A nanobody against an FHA domain-containing protein

The starting design is a 121-residue nanobody that lays its third binding loop, CDR3, along a strand of its target, an FHA domain-containing protein from an uncultured Acetatifactor species.

Target sequence: MIGRKSGQGIPIQIEVYAGRCRNKTASLELHDRLTIGSAADCDIIFDDSEVAPLHSCIRVDGDQVYIEDLGSPQGTALNGMRIQGQNRLRSGETISIGPVEFGLRYARPERGIV

Starting nanobody: QVQLVESGGGLVQAGGSLRLSCAASGFTVGDETMHWYRQAPGKEREWVAAIEANSDRTHYADSVKGRFTISRDNAKNTVYLQMNSLKPEDTAVYYCNVRLPLVPGFRIAYWGQGTQVTVSA

Structure prediction before any mutation:
Amino acid sequence: MIGRKSGQGIPIQIEVYAGRCRNKTASLELHDRLTIGSAADCDIIFDDSEVAPLHSCIRVDGDQVYIEDLGSPQGTALNGMRIQGQNRLRSGETISIGPVEFGLRYARPERGIV
Amino acid sequence: QVQLVESGGGLVQAGGSLRLSCAASGFTVGDETMHWYRQAPGKEREWVAAIEANSDRTHYADSVKGRFTISRDNAKNTVYLQMNSLKPEDTAVYYCNVRLPLVPGFRIAYWGQGTQVTVSA
């Protein structure tokens, strides 16, 4: 669950793949972590029966960004491959959760915050 | 760009009142369910109040019912939280929140930076 943090987070862009139509994008800030799931209190909310209430999260640990599966029944895939627990998440990679596939981009700061 | 900016927090004596404001940009507040949350030091963020999309129907956590009122002014694209009969337990950073759809079934939660409310005994 993301709590409030002072200062700036890492700007991220999420691109949801919309089939034949132009992809839709959203901009957020990643301060400590972003939760992903079907629960209404997640930061990224997928309203789908294949998505666990608290399915996965994107988090910062040191100067790296990670994607973590939080024990979801259907799993979390990174670039088409199901992850076990957590995996490093690089800018431009693709996350799949249930029926939804989205890309995630972030700028890498010169001094290594991610 | 979606942005929420809270203001109106401060230090107040128990029994006092404050009105918080949440100025929104990048979307129309009248079209969305708007929420207030709060987070006390060392505790999980908790839901406080909501005003439903396209109506004036409101909902409150049991701990604030009868004391707090959520409202909005669509002309100013702003949501308010009127807080009366404040107690030391209401001390927290208060956050405005909206969940906006990006595609069907996919929503993004947006938060403001928060405004500190401190209620002294």

Numbering runs sequentially along each chain, not by an antibody scheme. All structures and binding outcomes here are computed, and none is measured.

Binder Gly105, Arg107 and Ala109 form backbone-to-backbone hydrogen bonds with target Asp47, Ile45 and Asp43, respectively. Binder Phe106 and Ile108 cover hydrophobic residues around target Ile44, while binder Leu102 and Val103 lie against target Val16 and Lys24. Outside the loop, binder Tyr95 touches target Arg4. Each variant is made from, and compared with, the best design so far, called the working design.

Would a variant with Arg99Tyr, Leu102Ile and Gly105Ser bind better or worse than the start? Far worse, by prediction. Arg99 had hydrogen-bonded to the backbone of target Ala40, Leu102 had covered target Val16 and Lys24 through Ala26, and Gly105 had paired with target Asp47. The variant has no reliable pose, so the responsible replacement is unknown.

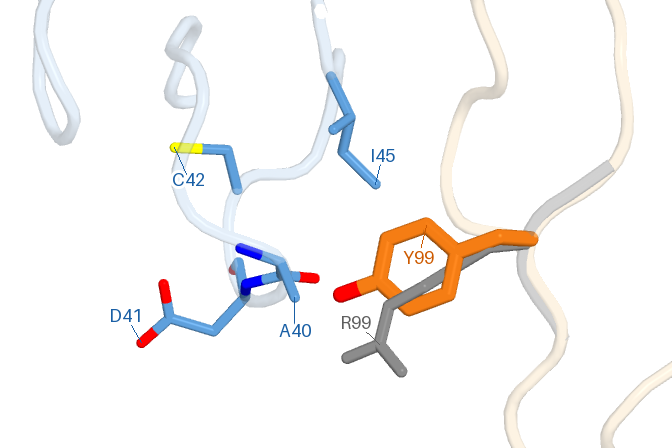
Arg99Tyr overlaid on the earlier pose near target Ala40 and Ile45, with the old side chain gray, the new one orange and target residues blue. Dashes in these pictures mark polar contacts in a single prediction; the description keeps to bonds found in a majority of the models.

Do Ala53Pro, Arg99Lys and Phe106Met together favor binding or disfavor it? They strongly favor predicted binding, and all three enter the working design. Position 53, in CDR2, has no steady target contact before or after. Lys99 still rests on target Ile45 but lacks arginine's bond to target Ala40. Met106 keeps the ring's contacts with target Val16, Ile44, Phe46 and Phe102, though not Val100. Flexible methionine may fit this hydrophobic patch better, but this variant alone cannot assign the credit.

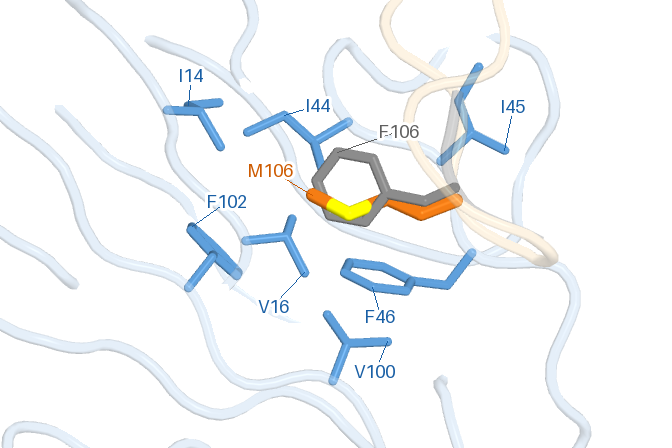
Phe106Met among target Val16, Ile44, Phe46, Val100 and Phe102.

What is the binding outcome of Tyr110Glu? A large predicted reduction. Tyr110 only grazes target Ala26 and Ser27, yet with glutamate the binder cannot be placed confidently. Such light contacts do not explain the loss. The ring may support the loop, or a negative charge may be unwelcome near the target's aspartates.

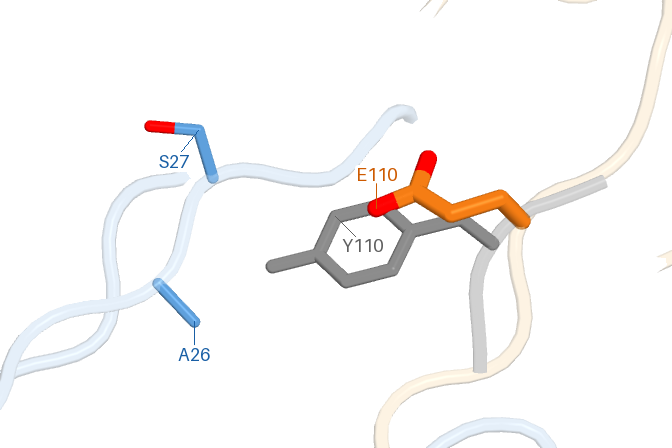
Tyr110Glu beside target Ala26 and Ser27.

Which way does affinity move with Leu102Ala, Arg107Phe and Ile108Val? Sharply downward in the prediction, with no dependable pose. Alanine and valine shorten side chains that had covered target Val16 and Lys24 through Ala26, and target Leu28 and Ile44, respectively. Phenylalanine puts a rigid ring where arginine had lain along target Ile45. Lost packing is a plausible cause.

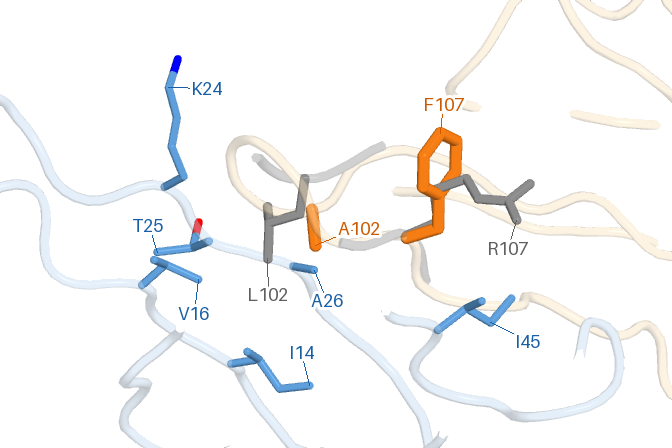
Arg107Phe and Leu102Ala overlaid on the earlier pose near target Val16, Lys24 and Ile45.

Does combining Gly105Glu, Met106Leu and Tyr110Lys help or hurt? It hurts predicted binding badly, and no clear pose emerges. Gly105 had bonded to the backbone of target Asp47, so glutamate could bring like charges together while restricting the loop's backbone. Branched leucine might also fit around target Ile44 and Phe46 less easily than methionine. Neither effect can be separated from the loss of Tyr110.

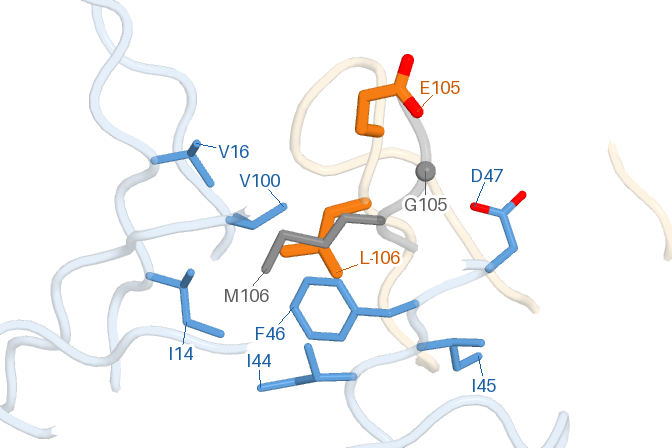
Met106Leu and Gly105Glu overlaid on the earlier pose near target Ile44, Phe46 and Asp47.

Is the variant with Leu102Tyr, Met106Phe and Arg107Val a better binder than the working design? No, it is predicted to be far poorer, and its placement is uncertain. Rings replace two side chains that had shared target Val16, and valine offers less reach along target Ile45 than arginine. Crowding and lost contact are both possible.

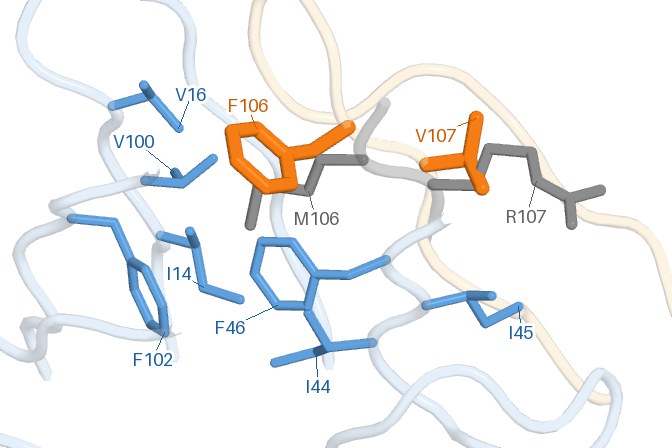
Met106Phe and Arg107Val overlaid on the earlier pose near target Val16, Ile44, Ile45 and Phe46.

Would Ile108Val alone bind better or worse than the working design? Far worse, as modelled, with no trustworthy pose. Ile108 nestles against target Leu28 and Ile44. Valine is similarly branched and nonpolar but one carbon smaller, which suggests that the site needs isoleucine's full reach. This replacement could have been enough to cause the earlier loss alongside Leu102Ala and Arg107Phe.

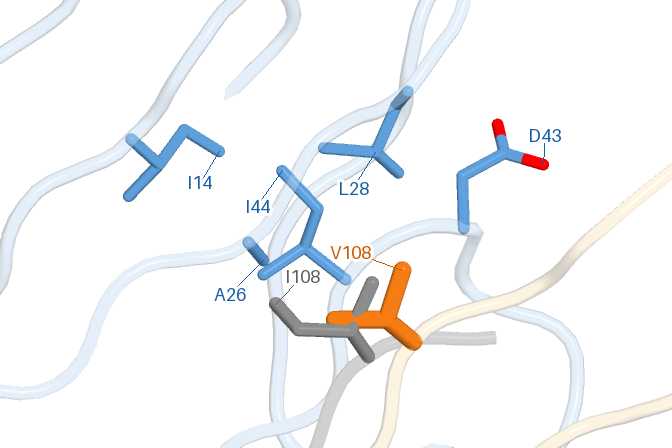
Ile108Val beside target Leu28 and Ile44.

Do Thr33Val, Pro101Ser and Met106Phe favor binding or disfavor it? They strongly disfavor it in the computation. Positions 33 and 101 make no lasting target contact in either form, and Phe106 meets the same target residues as methionine, so the contacts leave the loss unexplained. The ring may fit less comfortably, or removing proline may loosen CDR3.

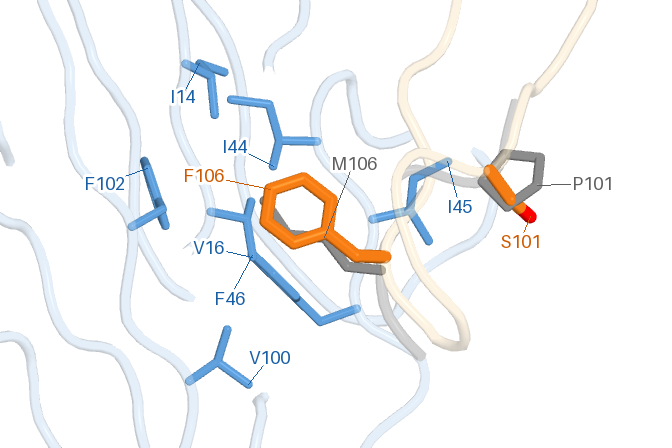
Met106Phe and Pro101Ser, with target Val16, Ile44, Phe46 and Phe102.

What does Ile108Tyr do to binding? It brings a large predicted reduction and leaves the pose unresolved. A bulky ring with a polar tip replaces the side chain that had fitted against target Leu28 and Ile44. Since the smaller valine also fares badly, this site seems to select for a particular size and shape.

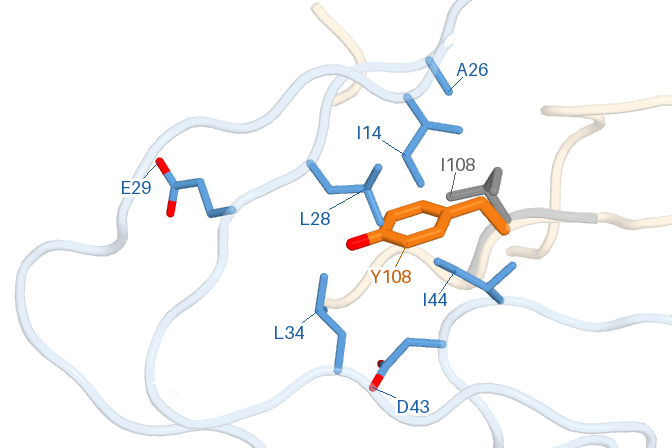
Ile108Tyr overlaid on the earlier pose near target Leu28, Leu34 and Ile44.

In which direction does Leu102Phe move affinity? Predicted affinity stays about level, and the working design keeps leucine. Phenylalanine retains the contacts with target Val16, Lys24, Thr25 and Ala26, reaches target Ile14 and adds a backbone hydrogen bond to target Lys24. Elsewhere, binder Val103 loses target Val16, binder Met106 loses target Phe102, and binder Ile108 loses target Ile44. The gains and losses appear to cancel.

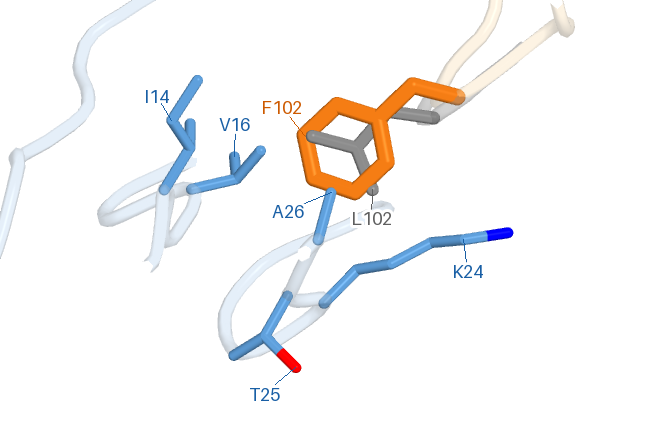
Leu102Phe among target Ile14, Val16, Lys24, Thr25 and Ala26.

Do Lys99Ile, Val103Thr and Tyr110Thr help or hurt? They hurt modelled binding. Ile99 touches target Ile45 as lysine did. Thr103 keeps target Val16 but loses target Lys24, and Thr110 gives up the faint contact with target Ala26 and Ser27. Thinner packing may be responsible, though removing lysine's charge could also matter.

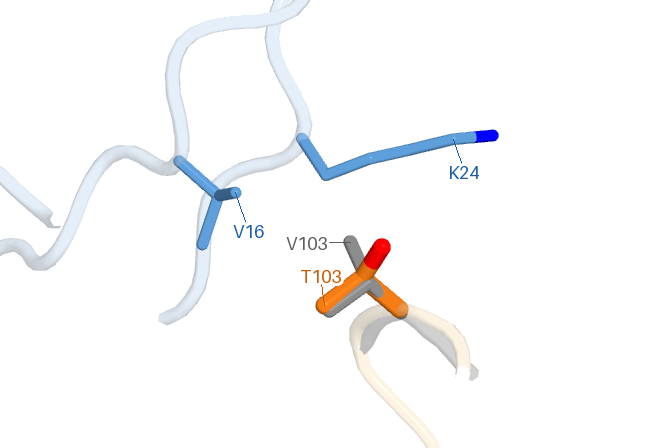
Val103Thr beside target Val16 and Lys24.

Is the Asp56Arg variant a better binder than the working design? Yes, it is predicted to be better, and Arg56 is carried forward. Neither residue at this CDR2 position holds a steady target contact, so direct contacts do not account for the gain. One possibility is longer-range attraction, since swapping a negative charge for a positive one could suit a site bearing target Asp41, Asp43 and Asp47.

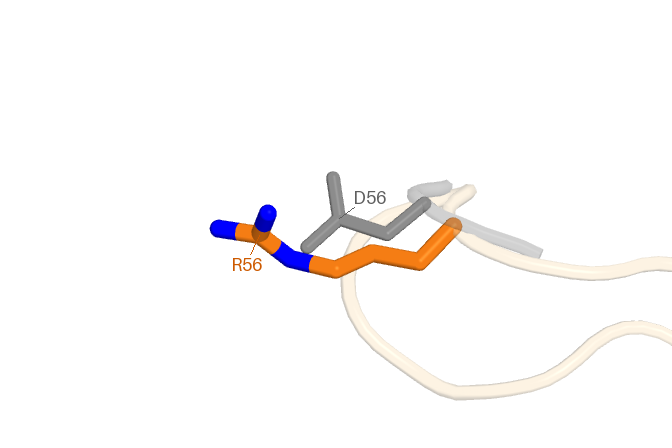
Asp56Arg, with no target residue near enough to be drawn.

Would a variant with Leu102Asn, Val103Asp and Ala109Leu bind the target better or worse than the working design? Much worse, according to the prediction, with no settled pose. Leu102 and Val103 had both covered target Val16, and polar replacements are probably costly to bury there. Leucine also adds bulk where the small Ala109 had sat against target Asp43 and bonded to its backbone.

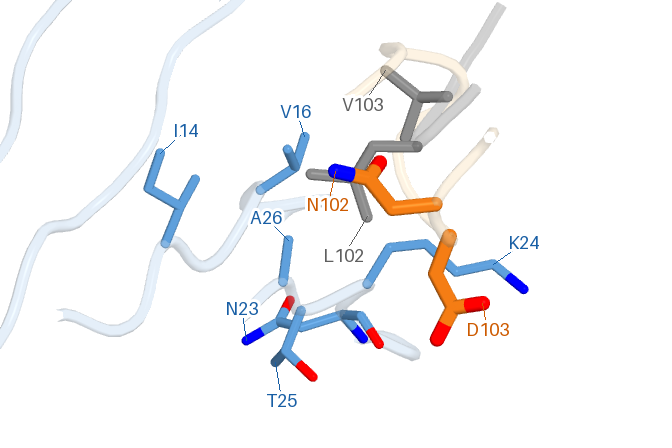
Leu102Asn and Val103Asp overlaid on the earlier pose near target Val16, Lys24 and Ala26.

Does Leu102Tyr on its own favor binding or disfavor it? It heavily disfavors predicted binding. Tyrosine keeps target Lys24 through Ala26 but leaves target Val16 for Tyr17 and Ala18, and hydrogen-bonds to the backbone of target Ala18 and Lys24. Meanwhile binder Val103 loses target Val16, and binder Met106 loses target Phe102. Because phenylalanine is tolerated, the hydroxyl may be drawing the ring away from packing that matters more than the new bonds.

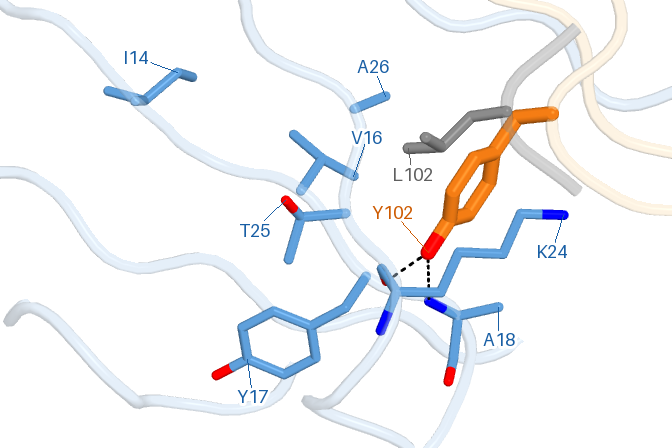
Leu102Tyr among target Val16, Tyr17, Ala18 and Lys24.

What is the outcome of Met106Phe alone? A large reduction in computed binding. Both side chains touch target Val16, Ile44 and Phe46, but the ring trades target Phe102 for Val100. This reversal isolates position 106 and supports methionine as a contributor to the earlier gain, perhaps because its flexible chain follows the patch more closely.

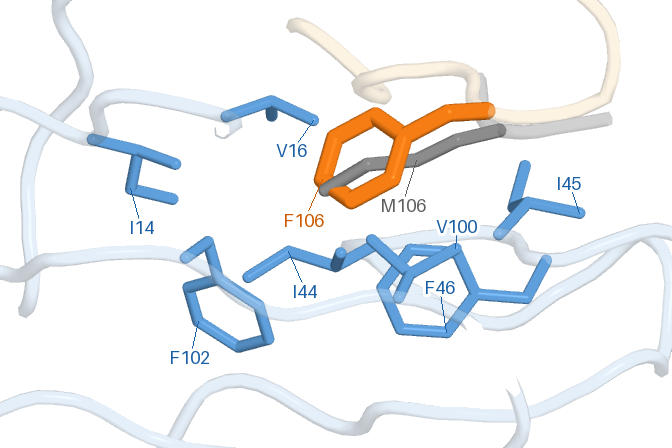
Met106Phe among target Val16, Ile44, Phe46, Val100 and Phe102.

Where does affinity go with Leu102Gln? Steeply downward, by prediction, and no convincing pose remains. Glutamine offers a polar amide where leucine had given target Val16 and Lys24 through Ala26 a nonpolar surface. Taken with the phenylalanine and tyrosine results, this suggests that position 102 tolerates extra size more readily than polarity.

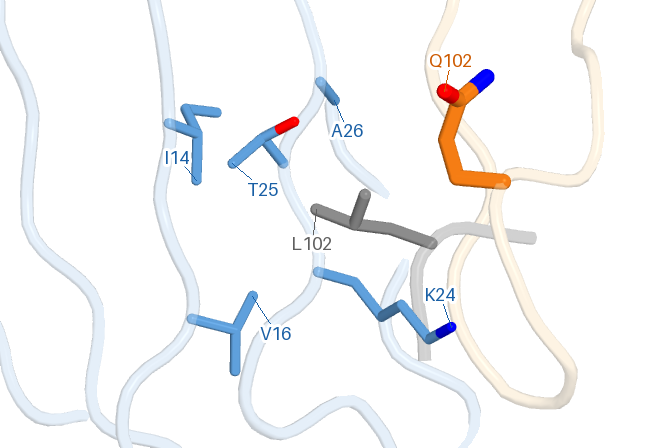
Leu102Gln beside target Val16, Lys24, Thr25 and Ala26.

Does the combination of Lys99Ser, Arg107Tyr and Ile108Phe help or hurt? It is expected to hurt greatly, and the binder's position is uncertain. Lys99 and Arg107 had both leaned on target Ile45, and replacing them removes positive charge near an acidic stretch. Phenylalanine may also be too bulky against target Leu28 and Ile44, as tyrosine seems to be.

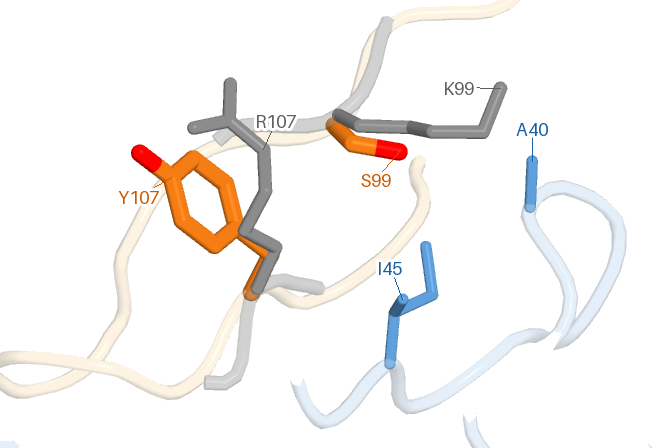
Arg107Tyr and Lys99Ser overlaid on the earlier pose near target Ala40 and Ile45.

Is a variant carrying Gly105Trp, Met106Tyr and Arg107Trp the better binder? No, it is modelled as far poorer, without a reliable pose. This stretch had paired with the backbone of target Asp47 and Ile45 while placing methionine on the hydrophobic patch. Three consecutive large rings may prevent so close an approach.

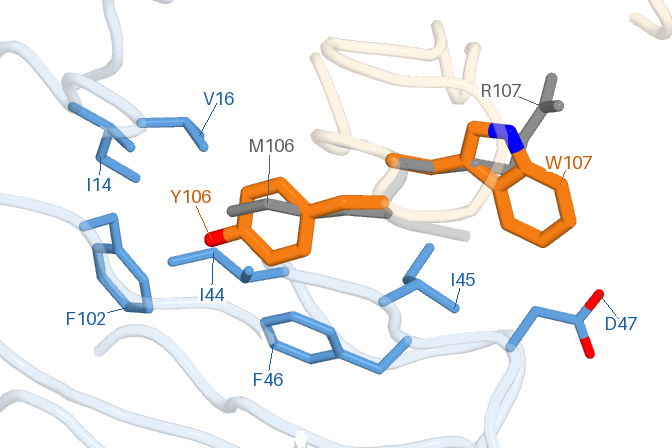
Arg107Trp and Met106Tyr overlaid on the earlier pose near target Ile44, Ile45, Phe46 and Asp47.

Would a variant with Leu102Met, Ile108Val and Tyr110Phe bind better or worse? Far worse in the prediction, and it cannot be placed with confidence. All three replacements are chemically mild, but Ile108Val, which shortens the side chain facing target Leu28 and Ile44, is already damaging alone. The result therefore says little about the other two.

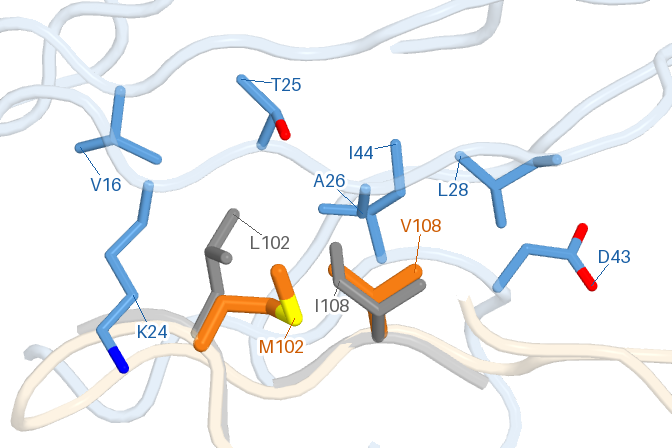
Leu102Met and Ile108Val with target Val16, Lys24, Leu28 and Ile44.

The best design overall carries Ala53Pro, Asp56Arg, Arg99Lys and Phe106Met, and is predicted to bind far better than the start. Its modelled interface is moderately confident and includes a hydrogen bond from binder Trp111, in the framework, to target Asp43.

Final nanobody: QVQLVESGGGLVQAGGSLRLSCAASGFTVGDETMHWYRQAPGKEREWVAAIEPNSRRTHYADSVKGRFTISRDNAKNTVYLQMNSLKPEDTAVYYCNVKLPLVPGMRIAYWGQGTQVTVSA

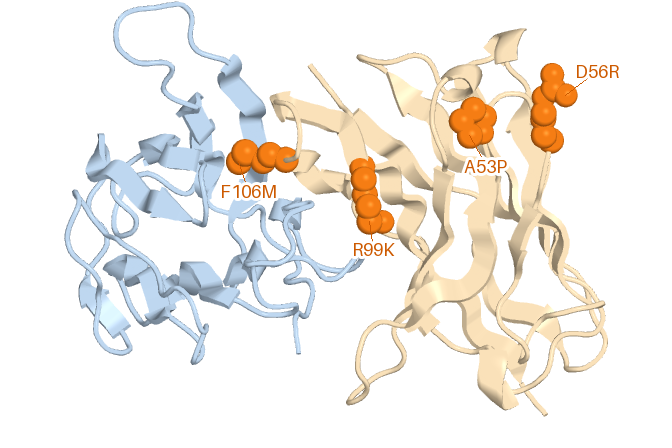
The whole final complex, with the target pale blue, the binder pale orange and side chains that differ from the start as orange spheres.

For this target, the predictions favor a CDR3 whose backbone pairs with target Asp47, Ile45 and Asp43 through binder Gly105, Arg107 and Ala109, supported by closely fitted nonpolar side chains. The clearest preferences in the binder are methionine over phenylalanine at 106, isoleucine at 108, and leucine or phenylalanine at 102. Tyrosine is favored over glutamate at 110, and arginine over aspartate at 56, despite little or no direct contact. Keeping binder Lys99, Val103, Gly105, Arg107 and Ala109 fits the results, although these positions change only in combinations.

The predictions disfavor polar groups at binder position 102, a shorter or aromatic side chain at 108 and, less certainly, added bulk along the paired backbone. They also favor preserving the loop's existing hydrophobic packing over gaining hydrogen bonds at its expense.